# Nanobody substitutions against a Lactobacillaceae methylated-DNA--[protein]-cysteine S-methyltransferase

The surface this nanobody covered on the Lactobacillaceae methylated-DNA--[protein]-cysteine S-methyltransferase was mostly helical, with small hydrophobic side chains among polar and charged ones, and some loop residues alongside. All structures and binding effects described here were computed, and none was measured.

Target sequence: MAYYEYESPLGTIGMTSKGDYLTSLYFVDQKEGQEIVEARQLTRPIKAAIQWLDLYFAGEDPNAVVVPLDLAVTNFRQRVLAVVAQVPYGKRISYGDISQALQADVSEPKNFSQAVGGAVGHNPILLIVPCHRIVGSDGSLTGYAGGLERKKWLLDFEAGKYERM

Starting nanobody: QVQLVESGGGLVQSGDSLRLSCTASGRISSFLSMGWYRQAPGKRRELVADIYGLGIIVYADSVKGRFTISRDNTKDTVYLQMNSLKPEDTAVYYCNAKDRDTFESYWGKGTQVTVSS

A model of the two together, with the target as the first chain:
């Protein structure tokens, strides 16, 4: 397990990798008091994530940069996050939209928007898996692992409100 | 209107391998996901494997390590390589595709896989 920090306009981002895969990306102040025991190391997946972040914070859609991900969460949460991962830059969808997209799996609960919310809230890889793009059906921001101020900033940023970055 | 055509099912013995194919009438890169579900007699249809964009793949726990899903965008085809087959894998296997924008599901007609002991 390797660790590296990235300085962003929104604060310091911590990243971890294992083998060829990025395993987490988070704002370090959201894990205040947690001890970092991983070796500081610039791995291939961390380098890819840095390239992705450089493009993103420059105001570009980083979709051409491939970052291999390992989502170590439950089967249901992996499916939710796989839908989230495909929400385009500058777009938003609701928790209900994700619930509808997963209805073909007969093993899932019928009305599972709350379970979707739980899965979105347990996203281990912020930004690259863009859980900030998931909003309530009324447009409410509801929650974000990085904090609602960051969520609003990211949505406004993608909408072009900060054109000279 | 998307059509999905499965092939590769059949009768095999325990421990054998099979490879299922599903060819779409449209470009598979336009889908949110493609995958495989299965339904045994008297049971609910269950997820076997889904493949999403960005290389995200989800397997049912019961097949993890034995089955491999893959896709070929140039042939608009998704594959399920099934190794170390067990009698409990006996089911009708259905190809599924989900539209990226509408989340509408398209289903194939299914292909029978029967694994004898």

Numbering runs sequentially along each chain rather than following an antibody scheme.

At the start, target R79 formed a salt bridge with binder D50 and a hydrogen bond with framework Y37. Target Q86 hydrogen-bonded to binder R100 and the backbones of L32 and G53. CDR2 covered target A82 and A85, while F103 in CDR3 rested against target I93, D97 and A101. Each design was built on the current lead, initially this nanobody, and compared with it.

## Design 1: S33→L

S33→L in CDR1 outperformed the starting nanobody in silico and became the current lead. Neither side chain made steady contact with the target. Elsewhere, binder L54 gained contact with target Q86, and binder K98 no longer sat near the like-charged target R79. The larger leucine may have acted indirectly, by adjusting its neighbours.

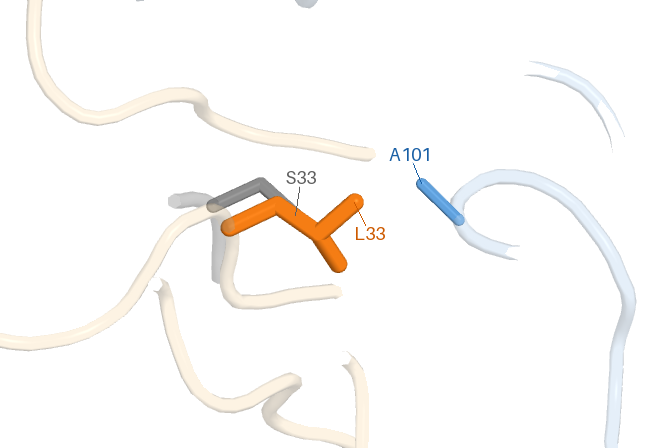
S33→L near target A101, with the old side chain gray, the new one orange and the target blue. Throughout, dashed lines are the polar contacts of just the one model drawn; the text counts only contacts that most of the models share.

## Design 2: S105→I

With S105→I in CDR3, the design scored far below the current lead. The serine had no stable target contact, yet the isoleucine variant could not be placed with confidence. The contacts did not explain this loss.

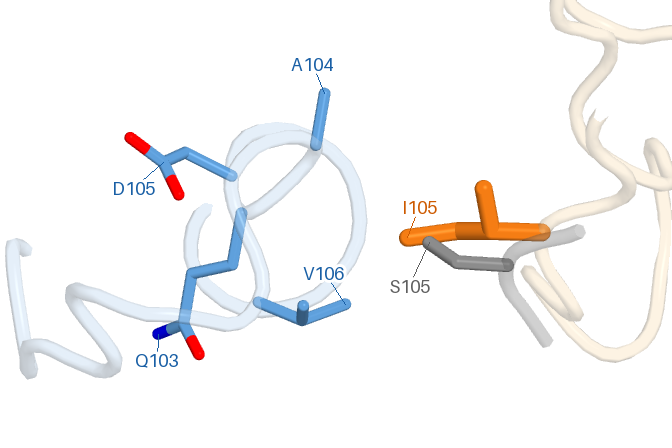
S105→I beside target Q103, A104, D105 and V106.

## Design 3: F31→L + L33→S

The modelled interaction got weaker with F31→L + L33→S in CDR1. Binder position 31 only grazed target Q86 with either side chain, and position 33 still had no steady contact. However, binder K98 was again close to target R79, and binder L54 lost target Q86. This reversal of design 1 suggested the restored serine was responsible, though F31→L may have contributed.

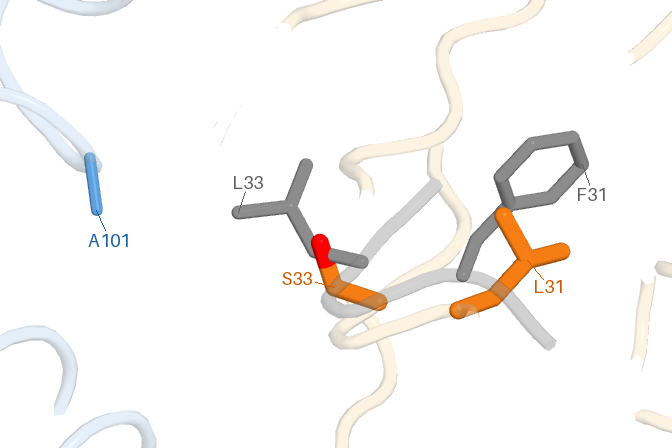
F31→L + L33→S, shown with target A101.

## Design 4: L32→K

L32→K in CDR1 was predicted to be strongly deleterious. Leucine had lain against target Q86 and hydrogen-bonded to it through its backbone, whereas lysine gave no reliable binding geometry. Lysine offers the same backbone groups, so the likelier problem was replacing a branched hydrophobic side chain with a flexible, charged one.

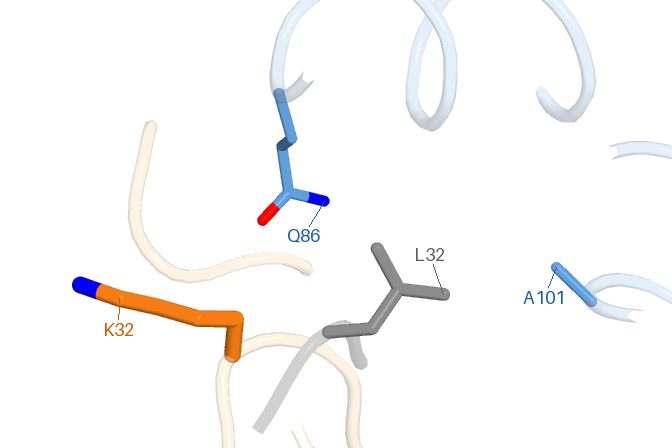
L32→K overlaid on the earlier design's pose, with target Q86 and A101.

## Design 5: L32→F + D50→Y

Combining L32→F + D50→Y made the nanobody far less likely to bind, by the model. No trustworthy complex emerged. Tyrosine at CDR2 position 50 could not reproduce the salt bridge to target R79, and phenylalanine in CDR1 may have crowded target Q86. Either could account for the result.

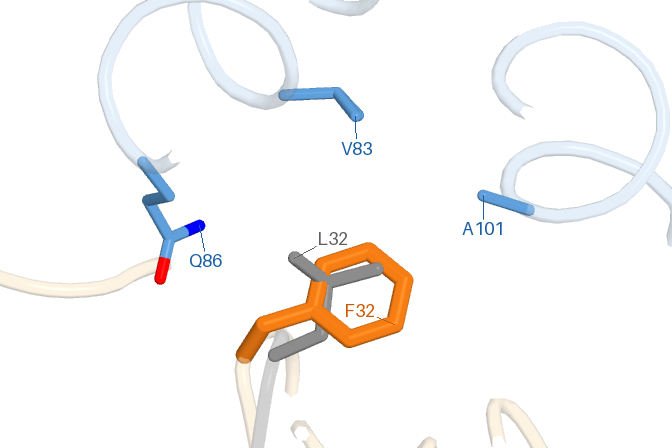
L32→F superimposed on the earlier pose, near target V83, Q86 and A101.

## Design 6: F31→N + S105→N

F31→N + S105→N, in CDR1 and CDR3, underperformed in silico by a wide margin. Binder F31 had only brushed target Q86 and S105 had no lasting contact, yet the variant's placement was uncertain. An effect on loop shape was possible, but the contacts identified neither a cause nor the substitution responsible.

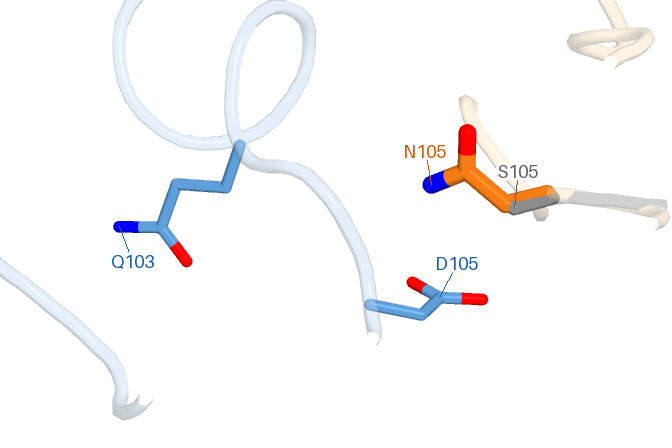
S105→N laid onto the earlier pose, beside target Q103 and D105.

## Design 7: F103→W

The modelled interaction became much weaker with F103→W in CDR3. In the current lead, phenylalanine lay across target D97, Q100 and A101. The tryptophan variant found no convincing fit, perhaps because its fused rings were too large for that spot.

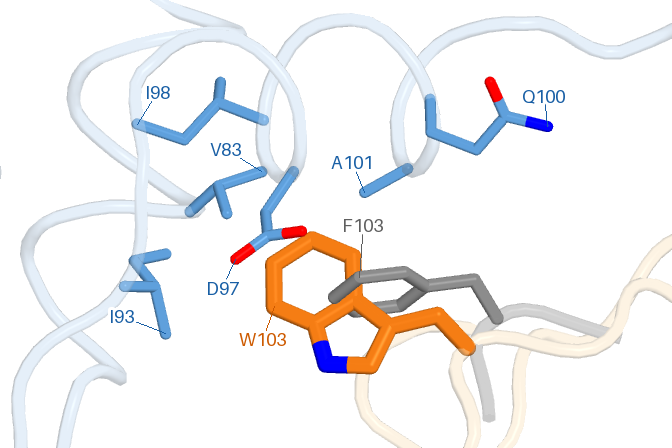
F103→W among target V83, I93, D97, I98, Q100 and A101.

## Design 8: F103→Y

F103→Y was predicted to be neutral and was not carried forward. Tyrosine kept the contacts with target D97, Q100 and A101, and its hydroxyl brought no evident gain. Together with design 7, this suggested that the patch suited a single six-membered ring.

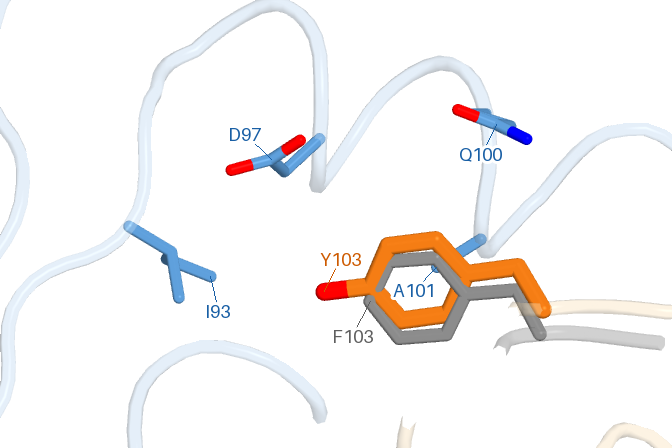
F103→Y with target I93, D97, Q100 and A101.

## Design 9: I56→R

The CDR2 substitution I56→R scored far below the current lead. Isoleucine had touched target A82, and with arginine the model could not settle on a bound arrangement. A charged group is costly to strip of water, which probably made it a poor match for this nonpolar surface.

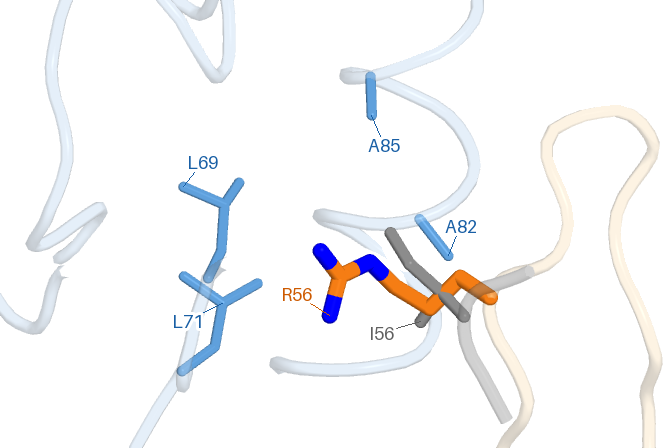
I56→R near target L69, L71, A82 and A85.

## Design 10: L32→A + Y52→F

By the model, L32→A + Y52→F left the nanobody much less likely to bind. Binder L32 had contacted target Q86, and Y52 in CDR2 had contacted target A82, but the variant had no dependable pose. Alanine removed most of a packing side chain while phenylalanine removed only a hydroxyl, although this design alone could not separate their effects.

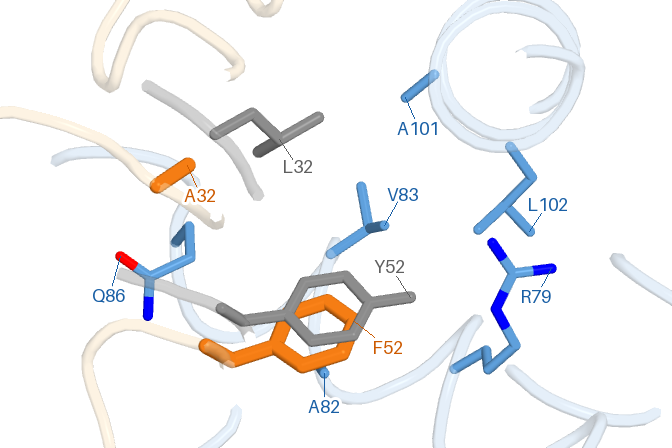
L32→A + Y52→F with target R79, A82, V83, Q86, A101 and L102.

## Design 11: L32→D

L32→D greatly underperformed the current lead in silico. Leucine's contact with target Q86 gave way to an unresolved binding mode. Since both charges had now fared badly here, the loss of leucine's hydrophobic shape seemed more important than the sign of the charge.

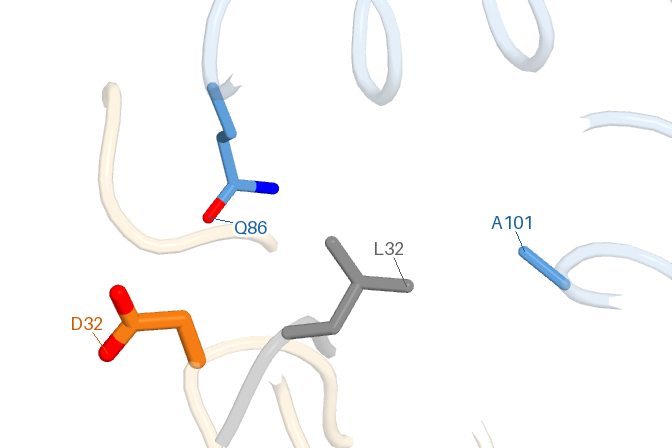
L32→D overlaid on the earlier pose, next to target Q86 and A101.

## Design 12: I56→W

With I56→W, the modelled interaction got much stronger, and this design, still carrying L33, became the current lead. Where isoleucine had reached only target A82, tryptophan spread over target L71, L81, A82, A85 and V129. Binder K98 also gained a hydrogen bond to the backbone of target Q100.

The broad indole ring probably buried a hydrophobic patch that isoleucine was too small to cover. Arginine's result at the same position suggested that reach helped only when the side chain was also largely nonpolar.

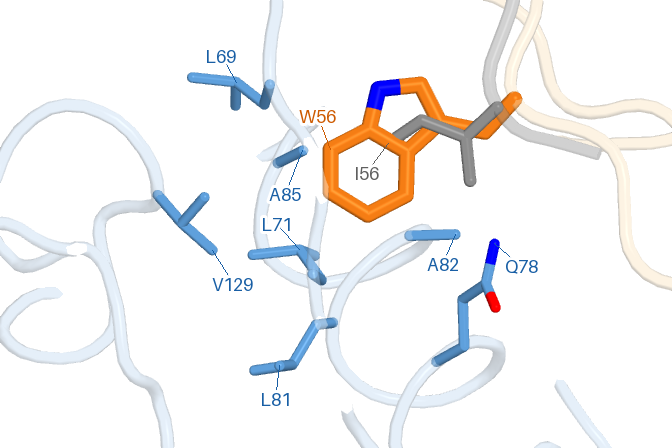
I56→W among target L69, L71, Q78, L81, A82, A85 and V129.

## Design 13: Y52→F

Y52→F alone scored about level with the current lead and was not kept. Phenylalanine retained contact with target R79 and A82 and added L102, but lost tyrosine's hydrogen bond to R79. The bond from binder R100 to target Q86 also disappeared. Extra nonpolar contact may have offset these losses. The result pointed to L32→A as the likelier problem in design 10, although that design lacked W56.

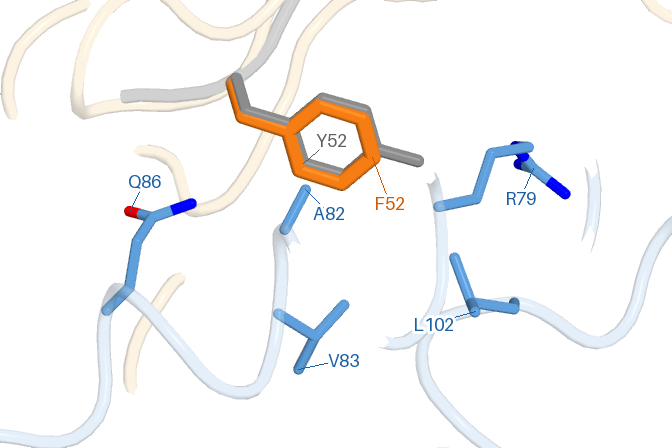
Y52→F beside target R79, A82, V83, Q86 and L102.

## Design 14: F31→L + K98→V

F31→L + K98→V was predicted to be beneficial, and both substitutions joined the current lead. Binder position 31 still only skimmed target Q86. In CDR3, valine kept lysine's contact with target A101 but gave up its hydrogen bonds to the backbones of target Q100 and Q103. Binder F103 gained contact with target I93.

A compact, uncharged side chain may have suited the surface around target A101. Neither substitution was tested alone, however, so the credit belonged to the pair.

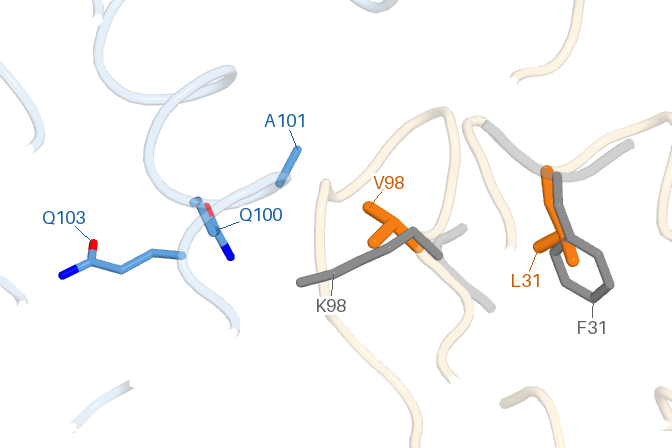
F31→L + K98→V, shown with target Q100, A101 and Q103.

## Design 15: F103→K

F103→K scored far below the current lead. The ring had covered target I93, D97, Q100 and A101, and the lysine variant could not be positioned reliably. Any attraction to target D97 apparently failed to replace the flat aromatic surface.

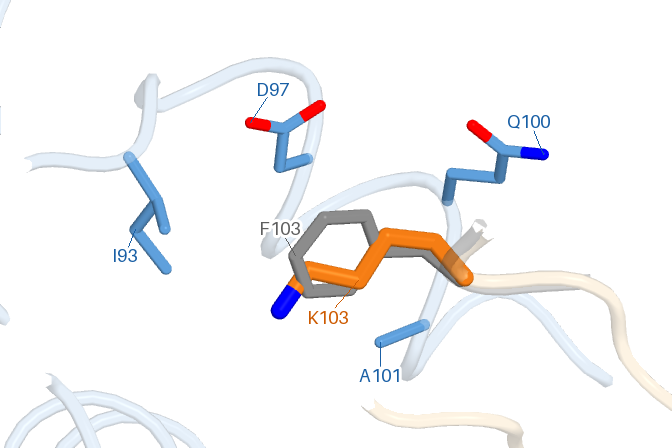
F103→K placed on the earlier pose, with target I93, D97, Q100 and A101.

## Design 16: R100→E

The CDR3 charge reversal R100→E was predicted to be highly deleterious. Arginine had hydrogen-bonded to target Q86, and glutamate yielded no well-defined complex. That bond had vanished at little apparent cost in design 13, so the negative charge or shorter reach may have mattered more than the bond itself.

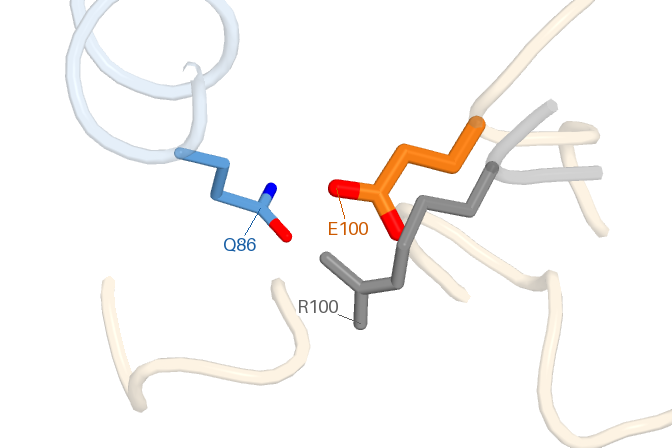
R100→E superimposed on the earlier pose, near target Q86.

## The final design: F31→L + S33→L + I56→W + K98→V

Design 14 was the best overall. It far outperformed the starting nanobody in silico, and its interface was predicted with confidence.

Final nanobody: QVQLVESGGGLVQSGDSLRLSCTASGRISSLLLMGWYRQAPGKRRELVADIYGLGWIVYADSVKGRFTISRDNTKDTVYLQMNSLKPEDTAVYYCNAVDRDTFESYWGKGTQVTVSS

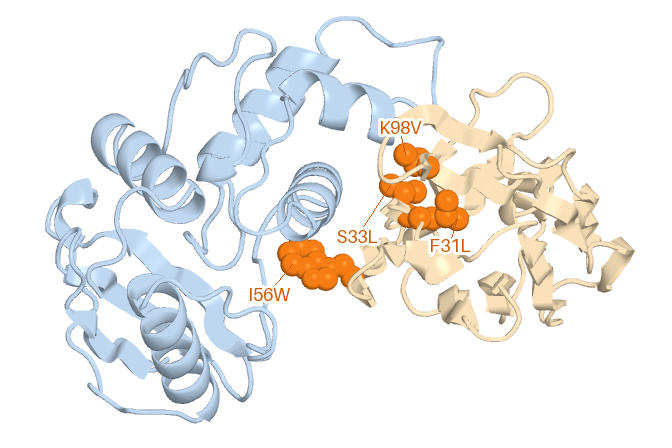
The whole final complex, with the target pale blue, the binder pale orange and the side chains changed from the start as orange spheres.

## What this target wants from a binder

The predictions favored a large aromatic side chain at binder position 56, with tryptophan covering target L71, L81, A82, A85 and V129. They also favored leucine at binder 32 against target V83 and Q86, and phenylalanine or tyrosine at both binder 52 and 103. Leucine at binder 33 helped without steady contact, and L31 with V98 helped as a pair.

The modelled polar contacts centred on target R79, held by binder D50, Y37 and Y52, and target Q86, held by binder R100 and the backbones of L32 and G53. Keeping D50 looked prudent, though it was never changed alone.

The predictions argued against charge at binder 32, arginine at 56, lysine or tryptophan at 103, and glutamate at 100. Both designs that replaced binder S105 also scored far lower, so a position without target contacts was not necessarily free to change.